The target is a response regulatory domain-containing protein from Paenibacillus, possibly just one domain of it. The site spans helical surface and neighboring loops, and the binder is an antibody Fv.

Target sequence: MNILIIDDDFIIKGGVKRTLMKNFPDLNVYEASSTKEALVIMEVDHMDIILTDIIMPGMDGMTFIETYRNRFLDTQWIVMTGLSGNIYLRKAMQLGVKDYLLKPFSKSELSETISKLINSTESSN

Starting Fv: VH: EVQLLESGPGLVKPSQTLSLTCTVSGGSVSDRHLRWSWIRQHPGKGLEWIGYIDSSGTTNYNPSLKSRVAMSVDTSKNQFSLTLSSVTAADTAVYYCARSLGSSQVLQIWGQGTLVTVSS VL: DIQMTQSPSSLSASVGDRVTIACRASQSVESFLNWYQQKPGKAPKLLIYAASTLFSGVPSRFSGSGSGTDFTLTISSVRPEDFATYFCQQSHSSPPTFGQGTKVDIK

Here is the predicted structure of the unmutated complex.
Amino acid sequence: MNILIIDDDFIIKGGVKRTLMKNFPDLNVYEASSTKEALVIMEVDHMDIILTDIIMPGMDGMTFIETYRNRFLDTQWIVMTGLSGNIYLRKAMQLGVKDYLLKPFSKSELSETISKLINSTESSN
Amino acid sequence: EVQLLESGPGLVKPSQTLSLTCTVSGGSVSDRHLRWSWIRQHPGKGLEWIGYIDSSGTTNYNPSLKSRVAMSVDTSKNQFSLTLSSVTAADTAVYYCARSLGSSQVLQIWGQGTLVTVSS
Amino acid sequence: DIQMTQSPSSLSASVGDRVTIACRASQSVESFLNWYQQKPGKAPKLLIYAASTLFSGVPSRFSGSGSGTDFTLTISSVRPEDFATYFCQQSHSSPPTFGQGTKVDIK
């Protein structure tokens, strides 16, 4: 099972990666600092879960989801957002985003969100 | 290492049906994220994508060939197949099978190709 | 269908030359443009995907650039093993379509 973290903030992305690797050792964790870098990965490797920041330089995470969700099927989208992103959360849910993480979020909030998604996927036959 | 190998008759008469099989080794046609494609290359011309099939049997065909093309997957033999009906000399080509990820159609792995000649 | 046009159709180069091959799409393919190399009697091999990303194992003398409708494959210093035909291919829309190819002959 492959997860891709998209965030231009190295500290957030590094912390998320370390938490996921510790708590979900069977996940293959990928990271990208931009939507362009994410597309390069996604063209040749299937991502089961994408955890993306909304506010980024260049293409924002909302535009990325809207533009590419139908190209990359069987992918579950989770957004990471700050408090100013509340209107983005409603639009993200309209686009079929599975869940969100409100920054700043704890290691336990991250792990619970991912665990819930993995468990629902594995119980589907 | 994943490998693809095309097999089938090298000579087909006009109006008959061309049938080709691609055998996959080192990987599985049952992987739901992969697409199994056929591409052909005409003598002195370029490459033409024919279509793909996935492990569920869902197909996507080039509209230019859709009325004559059928594809199938046989998970028990780890194979996928192409038929092209009502062939003419214009269907003479080297036929390749290939693998891609999802709808991206980046063709990462190719078979060696097999020449099919349509001649009376 | 998106038409892909390559130029030139053929070229000759000496070892060490810089070679440039152009590919134009009839409408925007964003960055979903791939390059393949084909040697006589062999299947095509993926060189570059997503316009500019080298596929695993491809020498760094190959590079790709462009977005939208105009794309370029560059060989910075041609070697004898680069004698081949090169194809661009859009993977933006179905059906994926190829350019007609550019044959590179070594003088």
């Amino acid at each position: 099972m492959n997860i891709l973290i998209i965030d231009d903030d190295f500290i957030i992305k590094g912390g998320v990666k370390r938490t996921l690797m510790k708590n979900f050792p069977d996940l293959n964790v990928y990271e990208a600092s931009s939507t362009k870098e994410a597309l390069v990965i996604m063209e040749v490797d299937h991502m089961d879960i994408i955890l993306t920041d909304i506010i980024m330089p260049g293409m924002d995470g909302m535009t990325f989801i809207e533009t590419y969700r139908n190209r990359f099927l069987d992918t579950q989208w989770i957004v990471m957002t700050g408090l100013s992103g509340n209107i983005y959360l409603r639009k993200a849910m309209q686009l079929g985003v599975k869940d969100y993480l409100l920054k700043p979020f704890s290691k336990s909030e991250l792990s619970e969100t991912i665990s819930k998604l993995i468990n629902s996927t594995e119980s589907s036959n | 290492e994943v490998q693809l190998l095309e097999s089938g008759p090298g000579l087909v008469k006009p109006s008959q049906t061309l049938s080709l099989t691609c055998t996959v080794s080192g990987g599985s046609v049952s992987d739901r994220h992969l697409r199994w494609s056929w591409i052909r290359q005409h003598p002195g011309k370029g490459l033409e994508w024919i279509g793909y099939i996935d492990s569920s049997g869902t197909t996507n065909y080039n509209p230019s060939l859709k009325s004559r093309v059928a594809m199938s997957v046989d998970t028990s033999k780890n194979q996928f197949s192409l038929t092209l009906s009502s062939v003419t000399a214009a269907d003479t080509a080297v036929y390749y099978c290939a693998r891609s990820l999802g709808s991206s159609q980046v063709l990462q792995i190719w078979g060696q190709g097999t020449l099919v000649t349509v001649s009376s | 269908d998106i038409q892909m046009t390559q130029s030139p159709s053929s070229l000759s180069a000496s070892v060490g030359d810089r070679v440039t091959i152009a590919c134009r799409a009839s409408q925007s393919v964003e960055s979903f443009l791939n390059w393949y190399q084909q040697k006589p009697g062999k299947a095509p091999k993926l060189l570059i995907y997503a316009a500019s990303t080298l596929f695993s194992g491809v020498p760094s003398r190959f590079s790709g650039s462009g977005s939208g409708t105009d794309f370029t494959l560059t060989i910075s210093s041609v070697r004898p093993e680069d004698f081949a035909t090169y194809f661009c291919q859009q993977s933006h829309s179905s059906p994926p379509t190829f350019g007609q190819g550019t044959k590179v002959d070594i003088k």

All structures and binding effects here are predictions, with no binder made or assayed. Numbering runs sequentially along each chain rather than by an antibody scheme. Binder residues carry VH or VL, and all others belong to the target.

At the start, VL Phe32 lies against Leu39, Glu43, Tyr68 and Arg71, VL Tyr49 covers Val40, Glu43 and Val44, and VH Leu101 rests on Val44, Asp45 and His46. Each variant is built on and compared with the baseline, the best design so far.

## Variant 1: VL T53M

With VL T53M, predicted binding is far weaker. VL Thr53, in CDR-L2, sits against Val40 on a target helix. Methionine is longer and may not fit there, but the variant cannot be placed reliably on the target, so crowding is only an inference. The starting design remains the baseline.

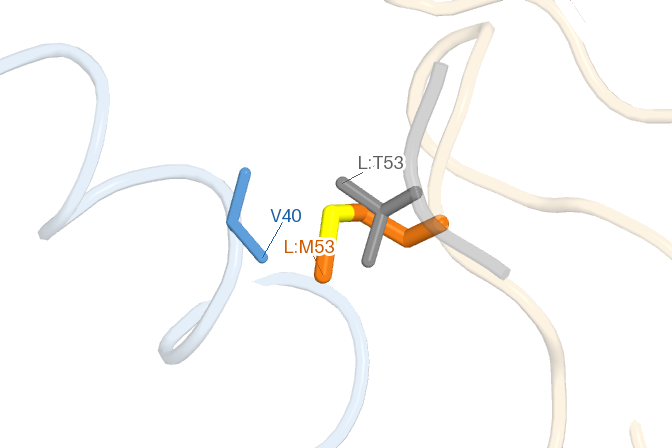
VL T53M beside Val40, with the old side chain in gray, the new one in orange and the target in blue. Throughout, dashed lines are the polar contacts of just the one model drawn; the text counts only contacts that most of the models share.

## Variant 2: VL T53V and VL S91D

Together, VL T53V and VL S91D are predicted to diminish binding greatly. In the baseline, VL Thr53 touches Val40, and the backbone of VL Ser91 in CDR-L3 hydrogen-bonds to Arg71. Valine removes a hydroxyl and aspartate adds a charge, but no dependable pose shows which matters. Neither is kept.

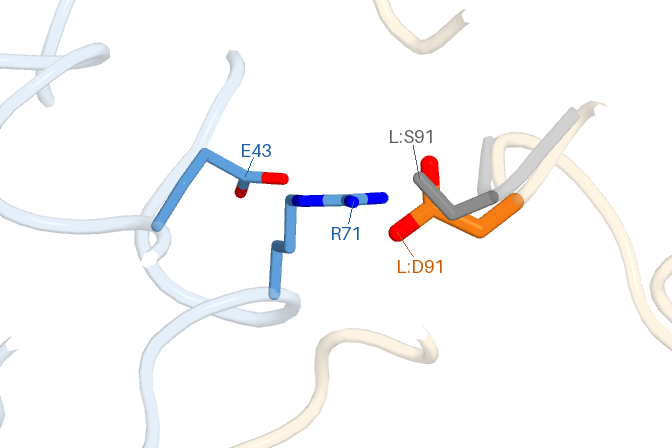
VL S91D with Glu43 and Arg71, the variant overlaid on the earlier design's pose.

## Variant 3: VL S31I

Predicted affinity increases greatly with VL S31I. VL Ser31 in CDR-L1 has no consistent target contact, whereas isoleucine reaches Lys36 and Leu39. Its branched hydrocarbon probably suits the leucine and the nonpolar stem of the lysine. Elsewhere, VH Arg32 gains a hydrogen bond to Asn125. This variant becomes the baseline.

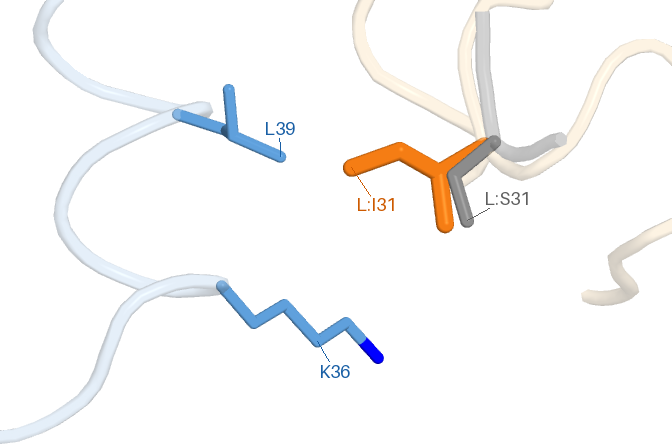
VL S31I with target residues Lys36 and Leu39.

## Variant 4: VL Y49N

VL Y49N makes predicted binding much weaker. Although it belongs to the framework, VL Tyr49 spreads across Val40, Glu43 and Val44. A small, polar asparagine probably cannot replace the ring's cover of the valines, though the variant's placement is too uncertain to assign contacts. Tyrosine stays.

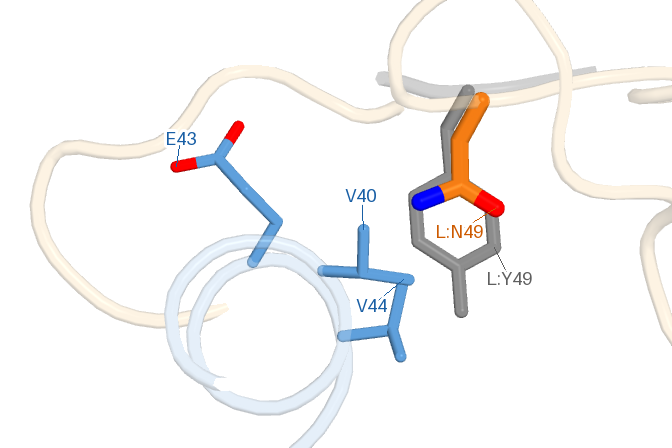
VL Y49N alongside Val40, Glu43 and Val44.

## Variant 5: VH G102S and VL H92L

When VH G102S is paired with VL H92L, predicted affinity decreases. In CDR-H3, VH Gly102 has no stable contact and the serine only grazes Asp74, while neighboring VH Ser103 gains packing against Phe72. In CDR-L3, leucine preserves the backbone hydrogen bond from VL position 92 to Arg71. These contacts do not explain the loss, and the pair is dropped.

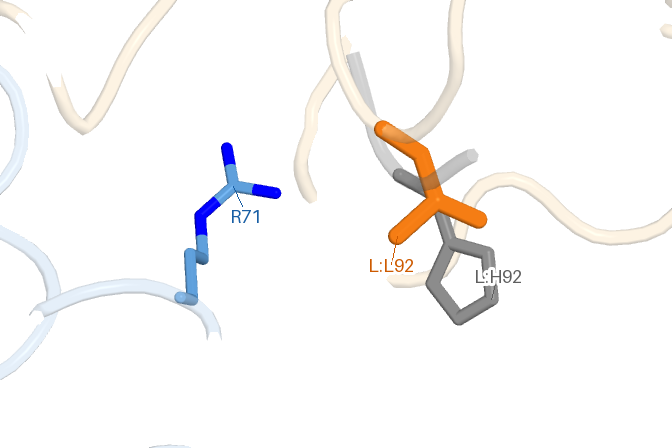
VL H92L next to the target's Arg71.

## Variant 6: VL F32D

VL F32D is predicted to diminish binding sharply. The ring of VL Phe32 in CDR-L1 nestles among Leu39, Glu43, Tyr68 and Arg71. Aspartate instead forms a salt bridge with Lys36, and the Fv adopts a different pose. The charge pair apparently cannot make up for the lost aromatic packing, and the baseline keeps phenylalanine.

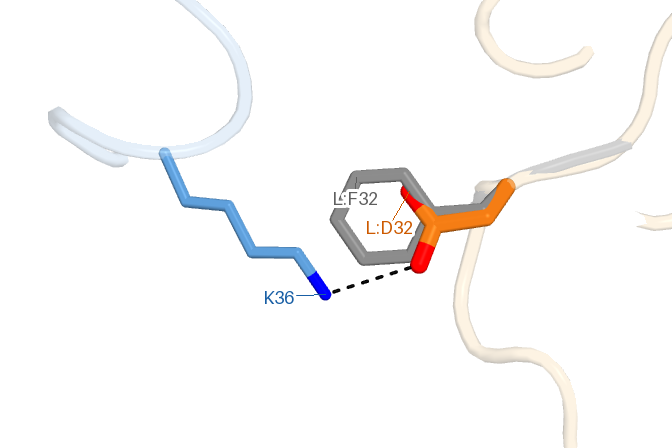
VL F32D with Lys36, the old binder overlaid on the new pose.

## Variant 7: VL I31A

Predicted binding is far weaker after VL I31A. Isoleucine's packing against Lys36 and Leu39 disappears, and alanine finds no lasting contact. Taken with the original serine, this suggests that nonpolar character alone is insufficient: the side chain must also reach the helix. VL Ile31 is retained.

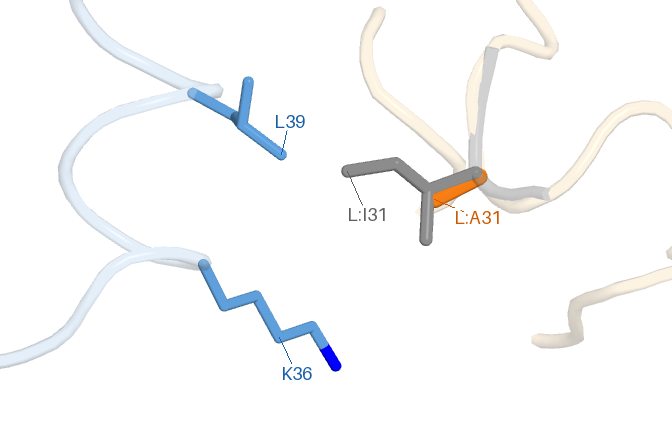
VL I31A near Lys36 and Leu39.

## Variant 8: VH R32H

VH R32H leaves predicted affinity about the same. This CDR-H1 position trades arginine's hydrogen bond to Asn125 for histidine's packing against Asp74. The two loop contacts may be of similar worth, or neither may contribute much. The baseline does not change.

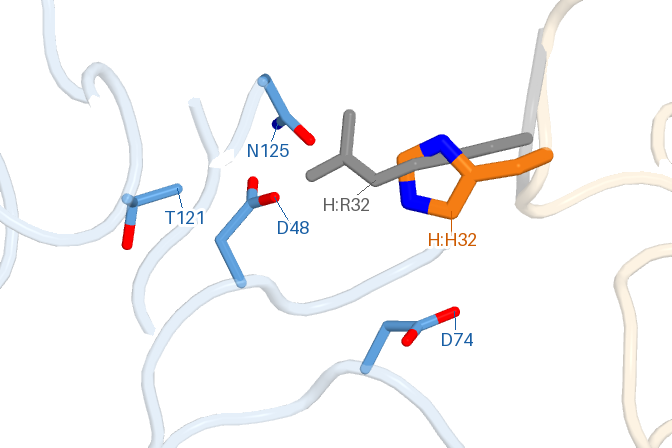
VH R32H among Asp48, Asp74, Thr121 and Asn125.

## Variant 9: VH H33Y

With VH H33Y, predicted binding is essentially unchanged. VH His33 in CDR-H1 both leans on His46 and hydrogen-bonds to it. Tyrosine maintains the packing but bonds to Asp48 instead, so either polar ring seems able to serve this loop. Histidine stays.

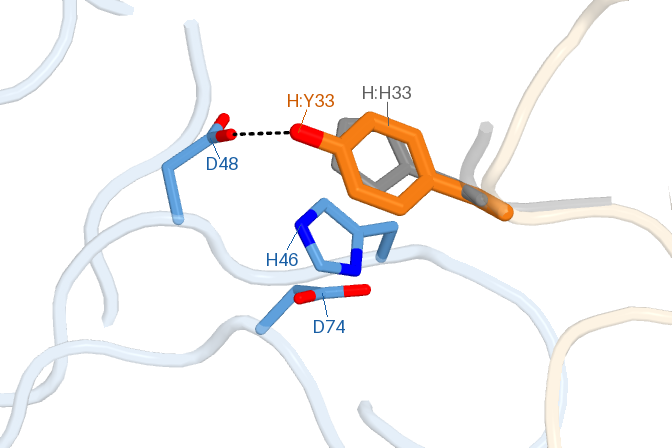
VH H33Y with His46, Asp48 and Asp74.

## Variant 10: VH R32K and VL T53G

The combination of VH R32K and VL T53G is predicted to boost binding. Lysine keeps the hydrogen bond that arginine makes to Asn125, while glycine gives up most of threonine's contact with Val40. Nearby, VL Ala50 gains packing against Glu43 as VL Tyr49 loses it. Removing a side chain may let CDR-L2 settle differently on the helix, but neither substitution can be credited alone. Both enter the baseline.

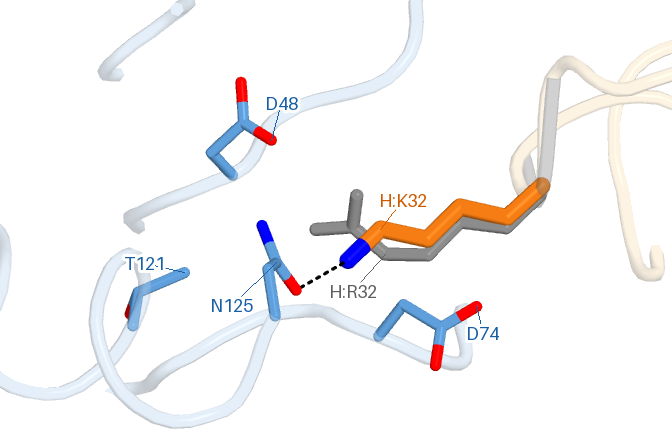
VH R32K with Asp48, Asp74, Thr121 and Asn125.

## Variant 11: VL H92L

On its own, VL H92L has little effect on predicted affinity. Histidine and leucine both hydrogen-bond to Arg71 through the backbone, which plausibly explains the tolerance. This points toward VH G102S, or the pairing, as the liability in variant 5, although the baseline has since changed. Leucine is not adopted.

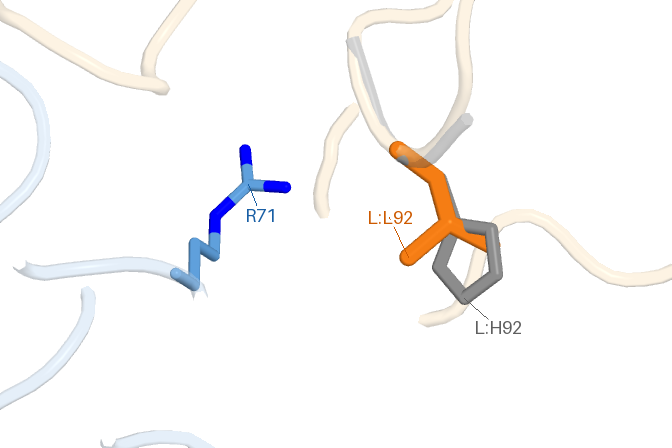
VL H92L beside Arg71.

## Variant 12: VL S91H

Predicted affinity decreases with VL S91H. Histidine retains serine's backbone bond to Arg71 and adds hydrogen bonds to Glu43 and Arg71. VL Tyr49 also regains Glu43, but VH Gln108 loses its packing against Val44. The larger side chain may shift the interface at a cost that outweighs the new bonds. Serine remains.

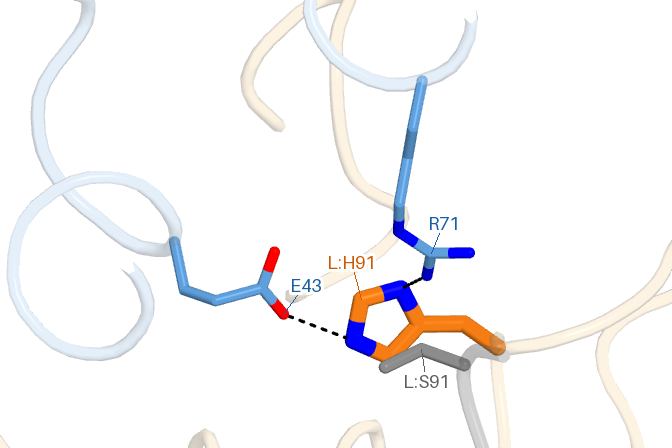
VL S91H with Glu43 and Arg71.

## Variant 13: VL A50N

For VL A50N, predicted binding is much weaker. The methyl group of VL Ala50 in CDR-L2 fits against Val40 and Glu43. Asparagine is larger and polar, and may be hard to accommodate so close to the helix, though there is no trustworthy pose to confirm this. Alanine is kept.

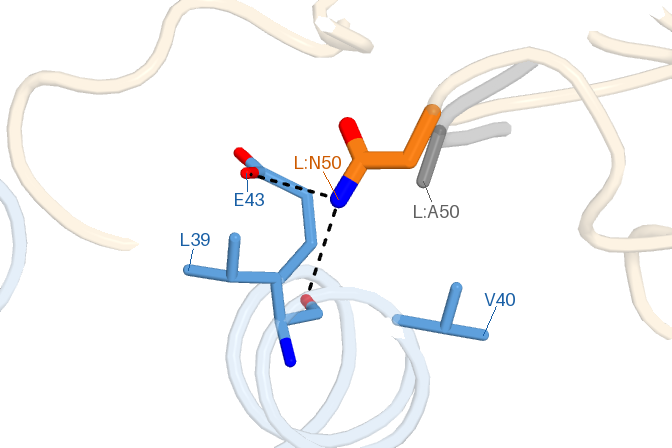
VL A50N near Leu39, Val40 and Glu43.

## Variant 14: VH Q108R and VL I31M

VH Q108R with VL I31M is predicted to diminish binding. Like glutamine, the arginine in CDR-H3 lies against Val44 and hydrogen-bonds to its backbone. Like isoleucine, methionine meets Lys36 and Leu39. The unchanged contacts leave the loss unexplained, though added charge or flexibility could contribute. Neither substitution is carried forward.

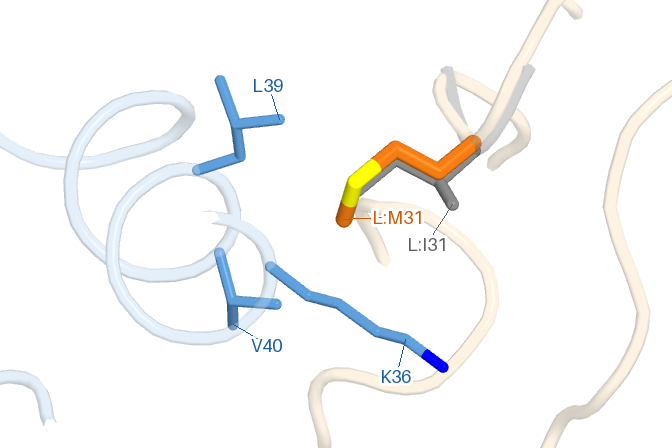
VL I31M with Lys36, Leu39 and Val40.

## Variant 15: VL G53F and VL S91D

With VL G53F and VL S91D, predicted affinity decreases steeply. Phenylalanine presses on Val40, which glycine only brushes. Aspartate keeps serine's backbone bond to Arg71 and adds a salt bridge to it, but also puts negative charge near Glu43. Packing is lost between VH Gln108 and Val44, and between VL Ala50 and Glu43. Bulk, repulsion or both may be responsible, and the baseline stands.

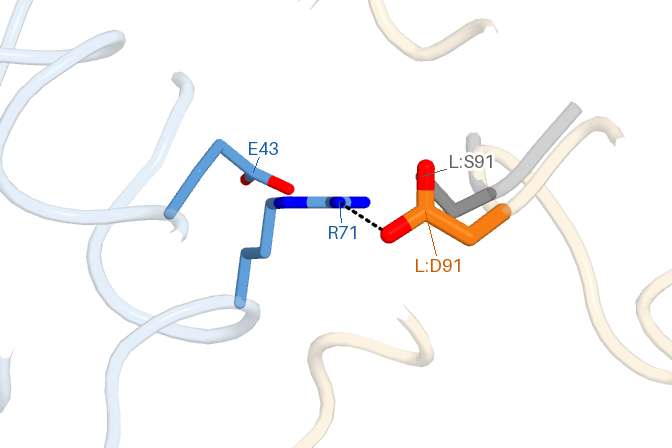
VL S91D alongside Glu43 and Arg71.

## Variant 16: VH S103D

Predicted binding holds roughly steady with VH S103D. VH Ser103 in CDR-H3 hydrogen-bonds to the backbone of Arg71, whereas aspartate makes only glancing contact with Asn70 and Arg71. That bond therefore appears dispensable. The baseline keeps serine.

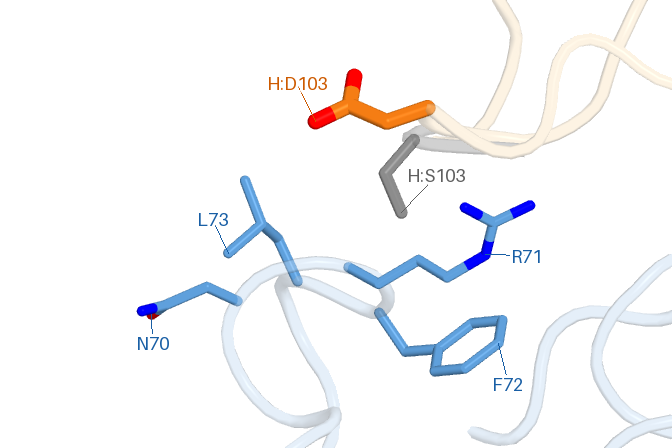
VH S103D beside Asn70, Arg71, Phe72 and Leu73.

## Variant 17: VL I31E and VL S91H

Combining VL I31E and VL S91H makes predicted binding far weaker. In the baseline, VL Ile31 meets Lys36 and Leu39, and the VL Ser91 backbone bonds to Arg71. The variant has no reliable placement, so there is no evidence that glutamate pairs with Lys36. Lost nonpolar packing may compound the penalty seen for VL S91H alone. Both are set aside.

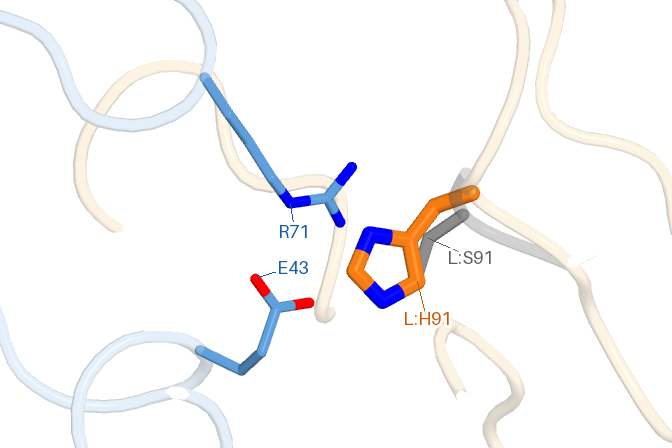
VL S91H with Glu43 and Arg71, the variant superimposed on the earlier design's pose.

## The final design

The best design is variant 10, which carries VL S31I, VL T53G and VH R32K. Its predicted binding is far stronger than that of the starting Fv, and its interface is modelled with moderate confidence.

Final Fv: VH: EVQLLESGPGLVKPSQTLSLTCTVSGGSVSDKHLRWSWIRQHPGKGLEWIGYIDSSGTTNYNPSLKSRVAMSVDTSKNQFSLTLSSVTAADTAVYYCARSLGSSQVLQIWGQGTLVTVSS VL: DIQMTQSPSSLSASVGDRVTIACRASQSVEIFLNWYQQKPGKAPKLLIYAASGLFSGVPSRFSGSGSGTDFTLTISSVRPEDFATYFCQQSHSSPPTFGQGTKVDIK

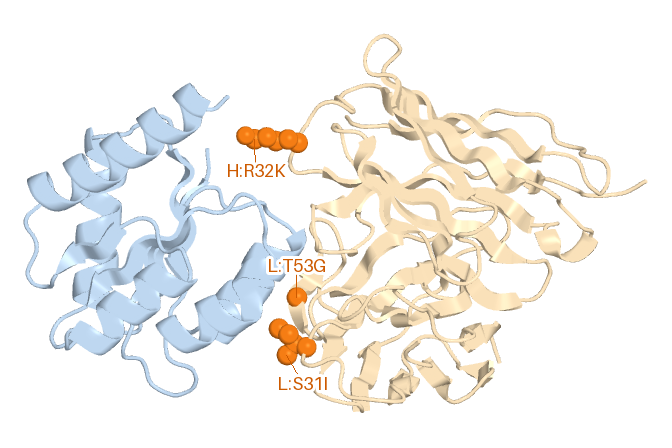
The whole final complex, with the target in pale blue, the binder in pale orange and the side chains that differ from the start as orange spheres.

## What the target wants

The predictions favor close nonpolar packing along the helical stretch from Lys36 to Val44. That means isoleucine at VL 31 to reach Lys36 and Leu39, and aromatic rings at VL 32 and VL 49. Beside these they favor small residues: alanine at VL 50 and probably glycine at VL 53, whose benefit appears only together with VH R32K. VH Leu101, VH Ser104 and VH Gln108 complete the contacts from Glu43 to His46, though none is varied alone.

Arg71 is held by backbone hydrogen bonds from VL 91, where serine fares best, and VL 92, which accepts histidine or leucine. There is also latitude at VH 32, VH 33 and VH 103.

The predictions argue against shortening VL 31, replacing the VL rings at 32 and 49 with small polar groups, or adding bulk at VL 50, 53 or 91. Negative charge near Glu43 is also suspect. In these models, new hydrogen bonds and salt bridges do not rescue variants that lose packing along the helix.